The starting design was a 117-residue nanobody modelled against CowN, the N(2)-fixation sustaining protein from Cyanophyceae.

Target: MSQQNINRYISFEGTDCEEKSCRIIDYIKQYIENPPHPSRWSNYFRDKLESSLALGQDELFVVCSQMNNVRSLFREYKNTEALNLLEQVEEDCC

Starting nanobody: QVQLVESGGGLVQSGDSLRLSCTASGRSVSGLLVGWYRQAPGKRRELVADILSSGNPYYADSVKGRFTISRDNTKDTVYLQMNSLKPEDTAVYYCNALDTRRQEEYWGKGTQVTVSS

Backbone model:
């Protein structure tokens, strides 16, 4: 599947949905690799992210389809910066 | 509603084994992420083990190699086999189920495990 065609379907002035969704995935990866404390949500995403990438799903697709679960992960770790970014992606890109 | 009932706790000696069971009612456990927490007096509740819908387990470092989590979907039950028990394993053990579709979390009432030296 061509990355260029899919990554362009949501675009707003200055939003850069692809970059923002990649940053969300980077936060998730950090919690998978080095969780501040054990978490049901970090365990869930360890499996879920690996399987989604194996299926060729891009970052924006994963974030939009898992929005509520990503929110739960970020709330558990109280990451307000990641939560603010997630809300921008939900509003502008999903 | 999901109700979780734990069983299998008790008083044992260091080195003994116990098997905890968590049986769900109200709906199938197959669609839920089920895990075990424990809380010793004066300590925070900690995640001990969980089992994902894929069947992949997680274990806290303190119990790796001694505890095994498994699931029997035909009985709507998740098990925690606890081997080589130590006094520091003494705690109330709670079953927890997480529904990621509904963002709902359910807790059992807990079962006491006491390991004497």
């Amino acid at each position: 599947m061509s990355q260029q065609n899919i990554n362009r379907y949501i675009s707003f002035e200055g939003t850069d949905c692809e970059e923002k969704s990649c940053r969300i995935i980077d936060y998730i990866k950090q919690y998978i690799e080095n969780p501040p404390h054990p978490s049901r949500w970090s365990n869930y995403f360890r499996d879920k992210l690996e399987s989604s990438l194996a299926l060729g799903q891009d970052e924006l697709f994963v974030v939009c389809s898992q929005m509520n679960n990503v929110r739960s992960l970020f709330r558990e770790y109280k990451n307000t910066e990641a939560l603010n970014l997630l809300e921008q992606v939900e509003e502008d890109c999903c | 509603q999901v109700q979780l009932v734990e069983s299998g706790g008790g008083l044992v000696q260091s080195g003994d084994s116990l098997r905890l069971s968590c049986t769900a009612s109200g709906r199938s456990v197959s669609g839920l992420l089920v895990g075990w927490y424990r809380q010793a007096p004066g300590k925070r509740r900690e995640l001990v083990a969980d089992i994902l819908s894929s069947g992949n387990p997680y274990y806290a470092d303190s119990v790796k190699g001694r505890f095994t989590i498994s699931r029997d979907n035909t009985k709507d039950t998740v098990y925690l086999q606890m081997n080589s028990l130590k006094p520091e394993d003494t705690a109330v053990y709670y079953c927890n189920a997480l529904d990621t579709r509904r963002q709902e979390e359910y807790w059992g009432k807990g079962t006491q495990v006491t390991v004497s030296s």

The nanobody sat on a mostly helical patch of CowN. Its L33, Y37, L47, D50, N96 and L98 surrounded the target's R40, while CDR2 lay along the target's N43 and D47 and CDR3 reached W41, Y44, N68 and N69. Residues are numbered sequentially along each chain, not by an antibody scheme. All structures and effects on binding here were computed, not measured, and reflect how a structure prediction model judged the interface.

The first candidate carried S54->N in CDR2, which was predicted to boost binding. Serine and asparagine both hydrogen bonded to the target's D47, though the longer amide may have met the carboxylate at a better distance or angle. Nearby, the binder's L52 shifted its packing from the target's N43 to Y44. This candidate became the current lead.

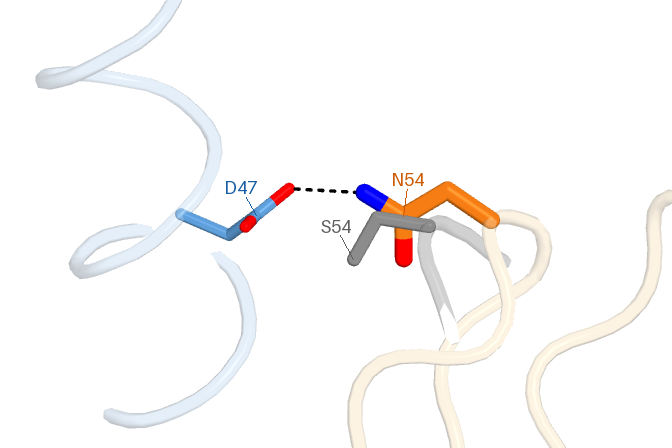
S54->N beside the target's D47, with the old side chain in gray, the new one in orange and target residues in blue. These views use one predicted model apiece and draw its polar contacts as dashes; the description keeps to bonds found in a majority of the models.

With L33->K in CDR1, predicted affinity was much lower. The leucine had rested against the target's Y44 and hydrogen bonded to R40 through its backbone. The lysine candidate could not be placed reliably on CowN, plausibly because it brought a long, positively charged side chain close to that arginine.

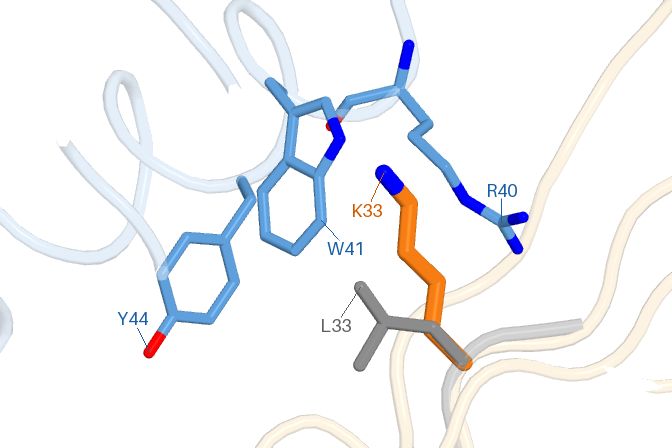
L33->K laid onto the current lead's pose, with the target's R40, W41 and Y44.

Pairing D50->N in CDR2 with T100->S in CDR3 left predicted binding about the same. The asparagine kept the aspartate's hydrogen bond to the target's N43 and also lay against R40, while the serine touched W41 as the threonine had. The binder's N56 and Y58 gained packing on the target's D47, but hydrogen bonds from its L33 backbone to R40 and its Q103 to N69 disappeared. These conservative substitutions were tolerated together but not kept.

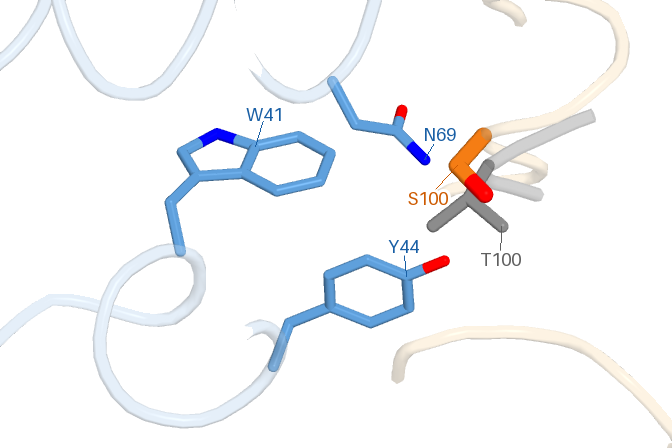
T100->S with the target's W41, Y44 and N69.

A candidate combining V34->W in CDR1 and Q103->Y in CDR3 was expected to be a weaker binder. Position 34 went from grazing the target's R40 to making a backbone hydrogen bond with it. The tyrosine lay against the target's N68 and N69 but lacked the glutamine's hydrogen bond to N69. Despite some added packing elsewhere, the binder also lost the N56 hydrogen bond to the target's D47 and an E105 salt bridge to R40. Either bulky ring could have been responsible.

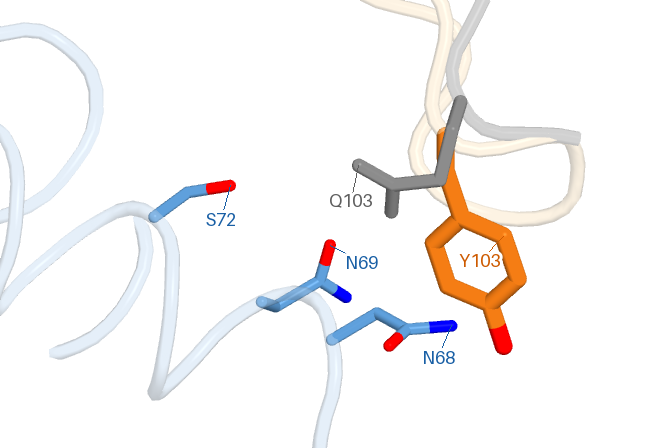
Q103->Y with the target's N68, N69 and S72.

N54->Y in CDR2, together with L98->W in CDR3, was predicted to diminish binding sharply. In the current lead, N54 hydrogen bonded to the target's D47 and L98 fitted against R40 and W41. With aromatics at both positions, no dependable binding pose emerged. Crowding beside R40 and loss of the amide at D47 were both possible causes.

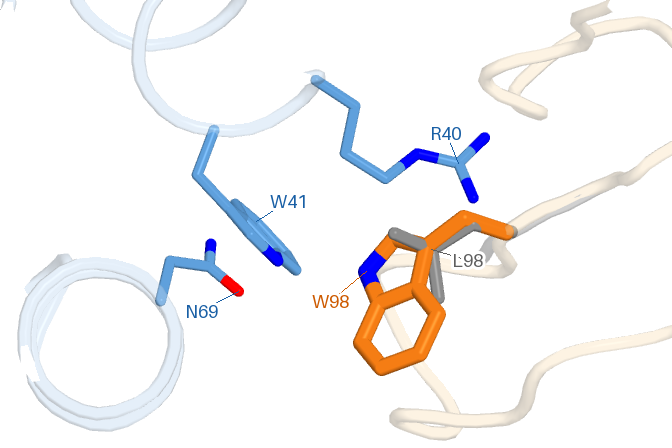
L98->W overlaid on the current lead's pose, with the target's R40, W41 and N69.

Predicted binding was stronger with L33->S. The serine gave up the leucine's packing on the target's Y44, kept the backbone hydrogen bond to R40 and added one from its hydroxyl. The binder's Y37 also settled against R40, although the E105 salt bridge was lost. Together with the lysine result, this suggested that position 33 was best used for a small, neutral partner to the arginine. The candidate became the current lead.

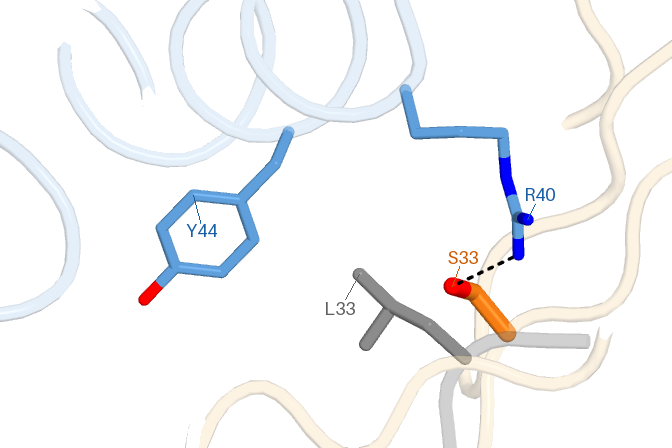
L33->S with the target's R40 and Y44.

G35->N, also in CDR1, gave a far lower predicted affinity. The glycine had made only glancing contact with the target's R40, and the asparagine candidate had no convincing placement on CowN. Glycine probably mattered for the room it left, since a side chain here could intrude on the space the arginine occupied.

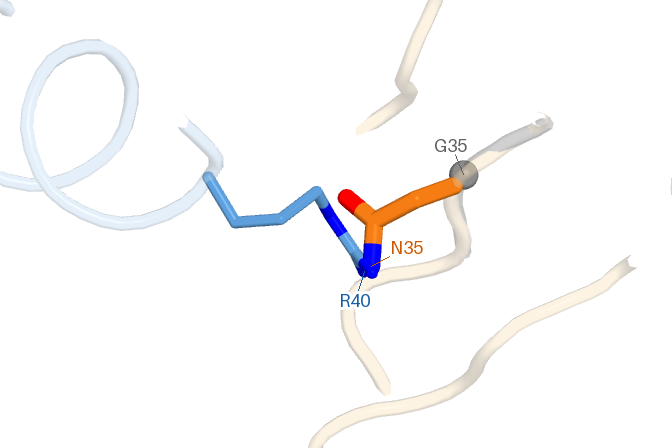
G35->N superimposed on the current lead's pose, beside the target's R40.

The CDR2 substitution N56->P was predicted to diminish binding. The asparagine had hydrogen bonded to the target's D47, whereas proline, which has no donor, made no lasting contact. The binder's L52 and N54 also lost hold of D47, and its S33 hydroxyl let go of R40. New hydrogen bonds from the binder's Y37, R44 and Q103 to the target's R40 backbone, H37 and S65 backbone, respectively, apparently did not compensate.

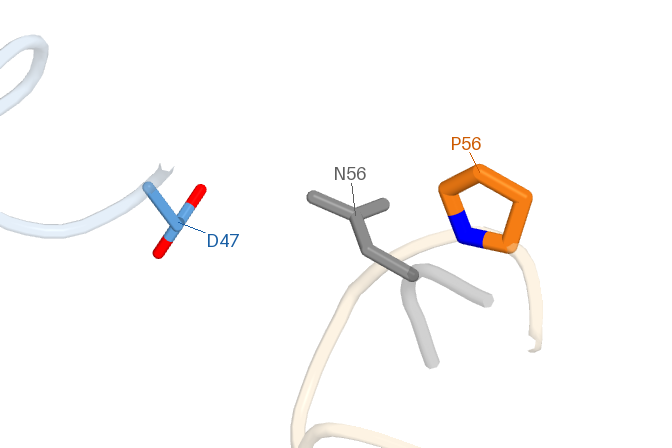
N56->P beside the target's D47.

T100->A made no appreciable difference to predicted affinity. Like the threonine, the alanine lay against the target's W41 and Y44 and hydrogen bonded to N69 through its backbone, and the binder's Q103 picked up a hydrogen bond to the target's S72. The threonine's hydroxyl and branch therefore seemed dispensable, but the current lead stayed as it was.

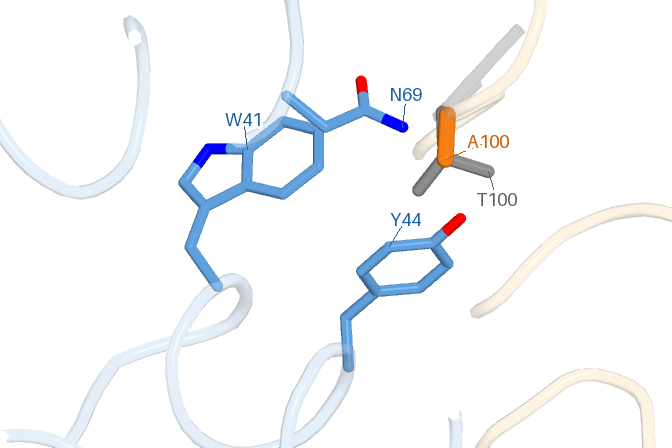
T100->A with the target's W41, Y44 and N69.

Combining S33->K with Y58->Q in CDR2 produced what was expected to be a much weaker binder, with no reliable pose. The substitutions removed the serine hydroxyl that engaged the target's R40 and a tyrosine that had lain across N43 and R46 while hydrogen bonding to D47. Lysine at 33 had already been strongly disfavored alone, so this candidate said little about glutamine at 58.

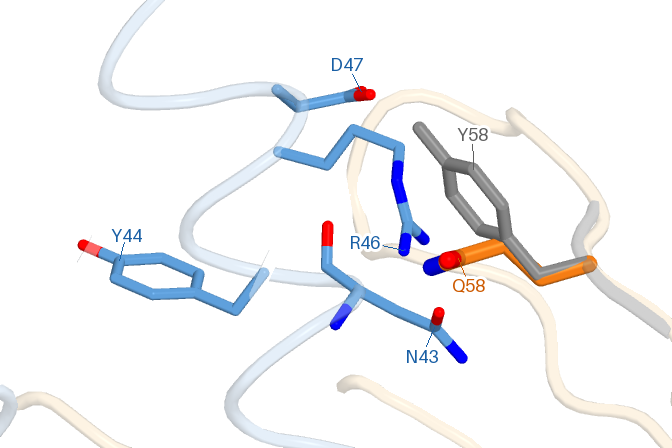
Y58->Q laid onto the current lead's pose, with the target's N43, Y44, R46 and D47.

Predicted affinity was higher for S53->P and P57->A, made together in CDR2. Neither position touched the target consistently before or after, and the rest of the interface was unchanged, so the contacts did not explain the gain. Adding a proline at one position and removing one at another may have favored the loop shape that presented the binder's N54, N56 and Y58 to the target's D47. Both substitutions were carried into the current lead, and neither could be credited alone.

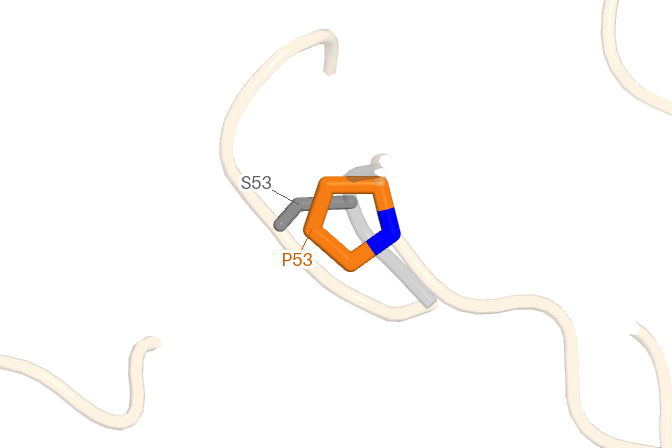
S53->P, with no target residue close enough to be drawn.

Y58->H weakened predicted binding. The smaller ring still lay on the target's N43, but it lost the tyrosine's packing on R46 and its hydrogen bond to D47. The binder's N96 also lost its backbone hydrogen bond to R40. Histidine appeared too short to span the surface that tyrosine had covered.

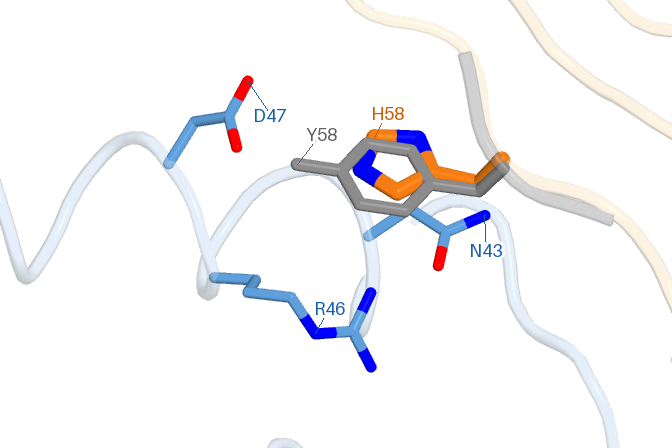
Y58->H with the target's N43, R46 and D47.

The CDR2 pair D50->S and N56->D was predicted to diminish binding greatly, and the complex could not be modelled with confidence. In the current lead, D50 had formed a salt bridge with the target's R40 and a hydrogen bond to N43, while N56 had bonded to D47. Serine may have been too short to take over from D50, and aspartate at 56 would have faced a like charge on D47. The two effects could not be separated.

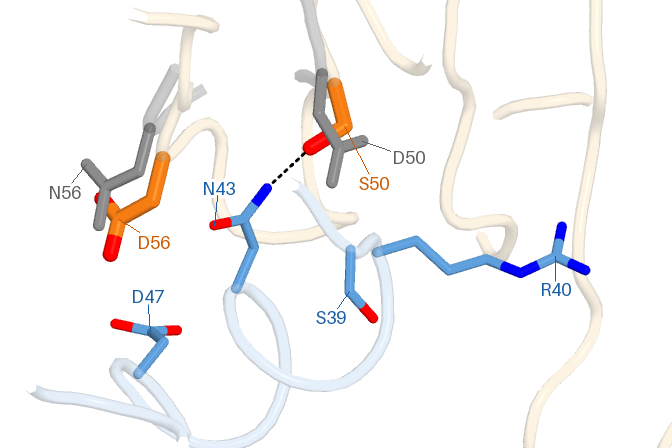
D50->S and N56->D with the target's S39, R40, N43 and D47.

For L98->I, predicted binding was much weaker. Isoleucine touched the target's R40 and W41 just as leucine had, so the contacts offered no explanation. Isoleucine branches closer to the backbone, which may have spoiled a close fit or strained CDR3.

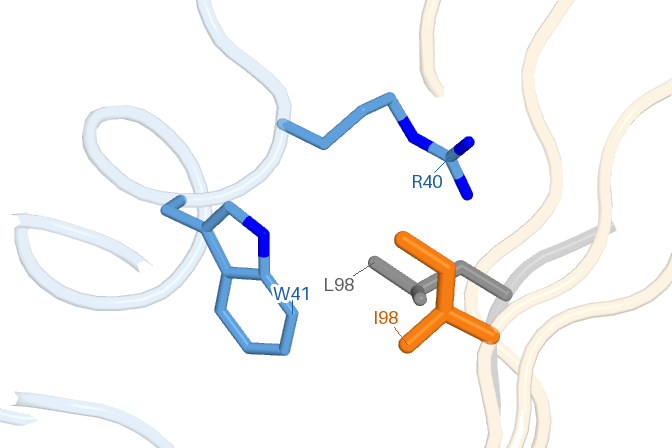
L98->I with the target's R40 and W41.

Predicted affinity was essentially unchanged by N96->S in CDR3. Serine preserved the asparagine's backbone and side-chain hydrogen bonds to the target's R40. The binder's other contacts with that arginine rearranged: Y37 gained a hydrogen bond and E105 a salt bridge, while the S33 backbone bond and the D50 salt bridge were lost. The exchange seemed roughly even, and the current lead kept N96.

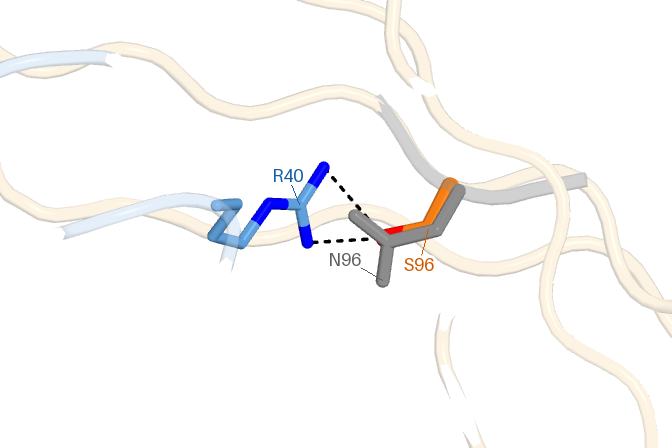
N96->S beside the target's R40.

Y58->R yielded a candidate expected to be a far weaker binder. It had no trustworthy pose in which to compare the arginine with the tyrosine's contacts to the target's N43, R46 and D47. Arginine could in principle pair with D47, but it would also replace a rigid ring with a flexible positive side chain next to R46.

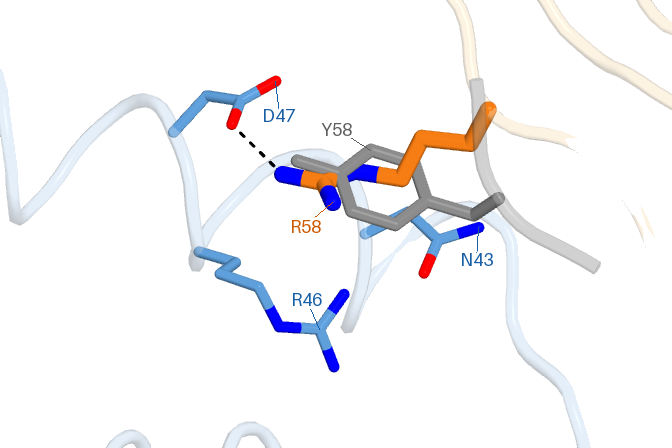
Y58->R overlaid on the current lead's pose, with the target's N43, R46 and D47.

With T100->I, predicted affinity was lower. Isoleucine still lay against the target's W41 and Y44, but the backbone hydrogen bond to N69 was gone, as was the one from the binder's N96 backbone to R40. The binder's Q103 gained a hydrogen bond to the target's S72. Since alanine had been tolerated alone, and serine as part of a pair, the extra bulk likely nudged CDR3 out of position.

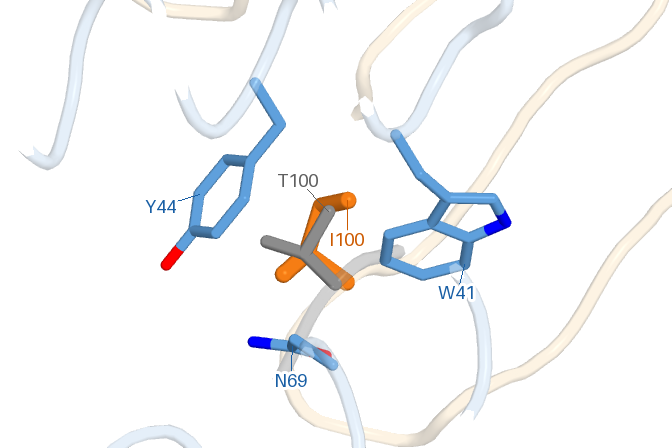
T100->I with the target's W41, Y44 and N69.

Y58->K was predicted to diminish binding severely. The lysine kept contact with the target's N43 and formed a salt bridge with D47, but in place of the tyrosine's packing on R46 it put a like charge beside that residue. As with arginine, repulsion and loss of the ring probably outweighed any attraction to D47.

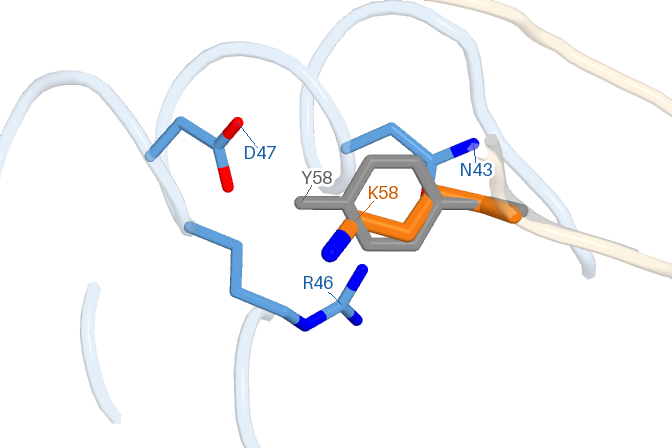
Y58->K with the target's N43, R46 and D47.

The best design overall carried L33->S, S53->P, S54->N and P57->A. Its interface was modelled with confidence, and its predicted binding was much stronger than that of the starting nanobody.

Final nanobody: QVQLVESGGGLVQSGDSLRLSCTASGRSVSGLSVGWYRQAPGKRRELVADILPNGNAYYADSVKGRFTISRDNTKDTVYLQMNSLKPEDTAVYYCNALDTRRQEEYWGKGTQVTVSS

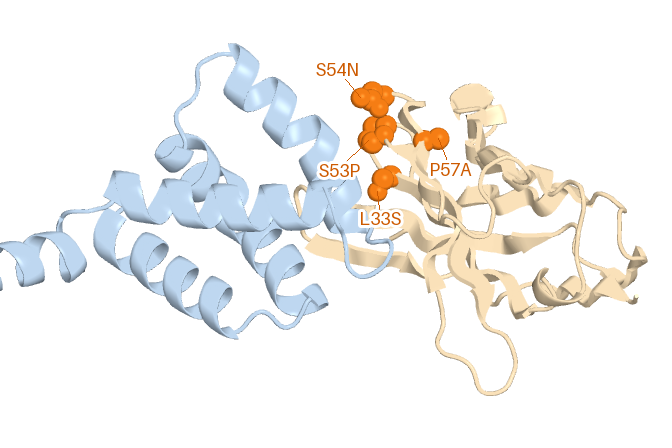
The whole final complex, with CowN in pale blue, the nanobody in pale orange and side chains that differ from the start as orange spheres.

Taken together, the predictions favored a binder that enclosed CowN's R40 with polar partners and left it room. That meant serine at binder position 33, glycine at 35, asparagine or serine at 96, and aspartate at 50, where asparagine was also tolerated in a paired substitution. Leucine at 98 fitted against the target's R40 and W41, and even its isomer was a poor replacement. The framework residues Y37 and L47 completed this part of the interface but were never varied.

Around the target's D47, the predictions favored neutral hydrogen bond donors: asparagine at binder positions 54 and 56, and tyrosine at 58, whose ring also covered N43 and R46. Proline at 53 with alanine at 57 helped without direct contact. Toward the target's W41, Y44 and N69, binder position 100 suited a small side chain such as threonine or alanine, with Q103 supplying a hydrogen bond to N69. The substitutions to avoid were positive charges at 33 or 58, histidine at 58, asparagine at 35, proline at 56, and isoleucine at 98 or 100. Large aromatics at 34, 54, 98 and 103, serine at 50 and aspartate at 56 were also disfavored, though these were tested only in pairs.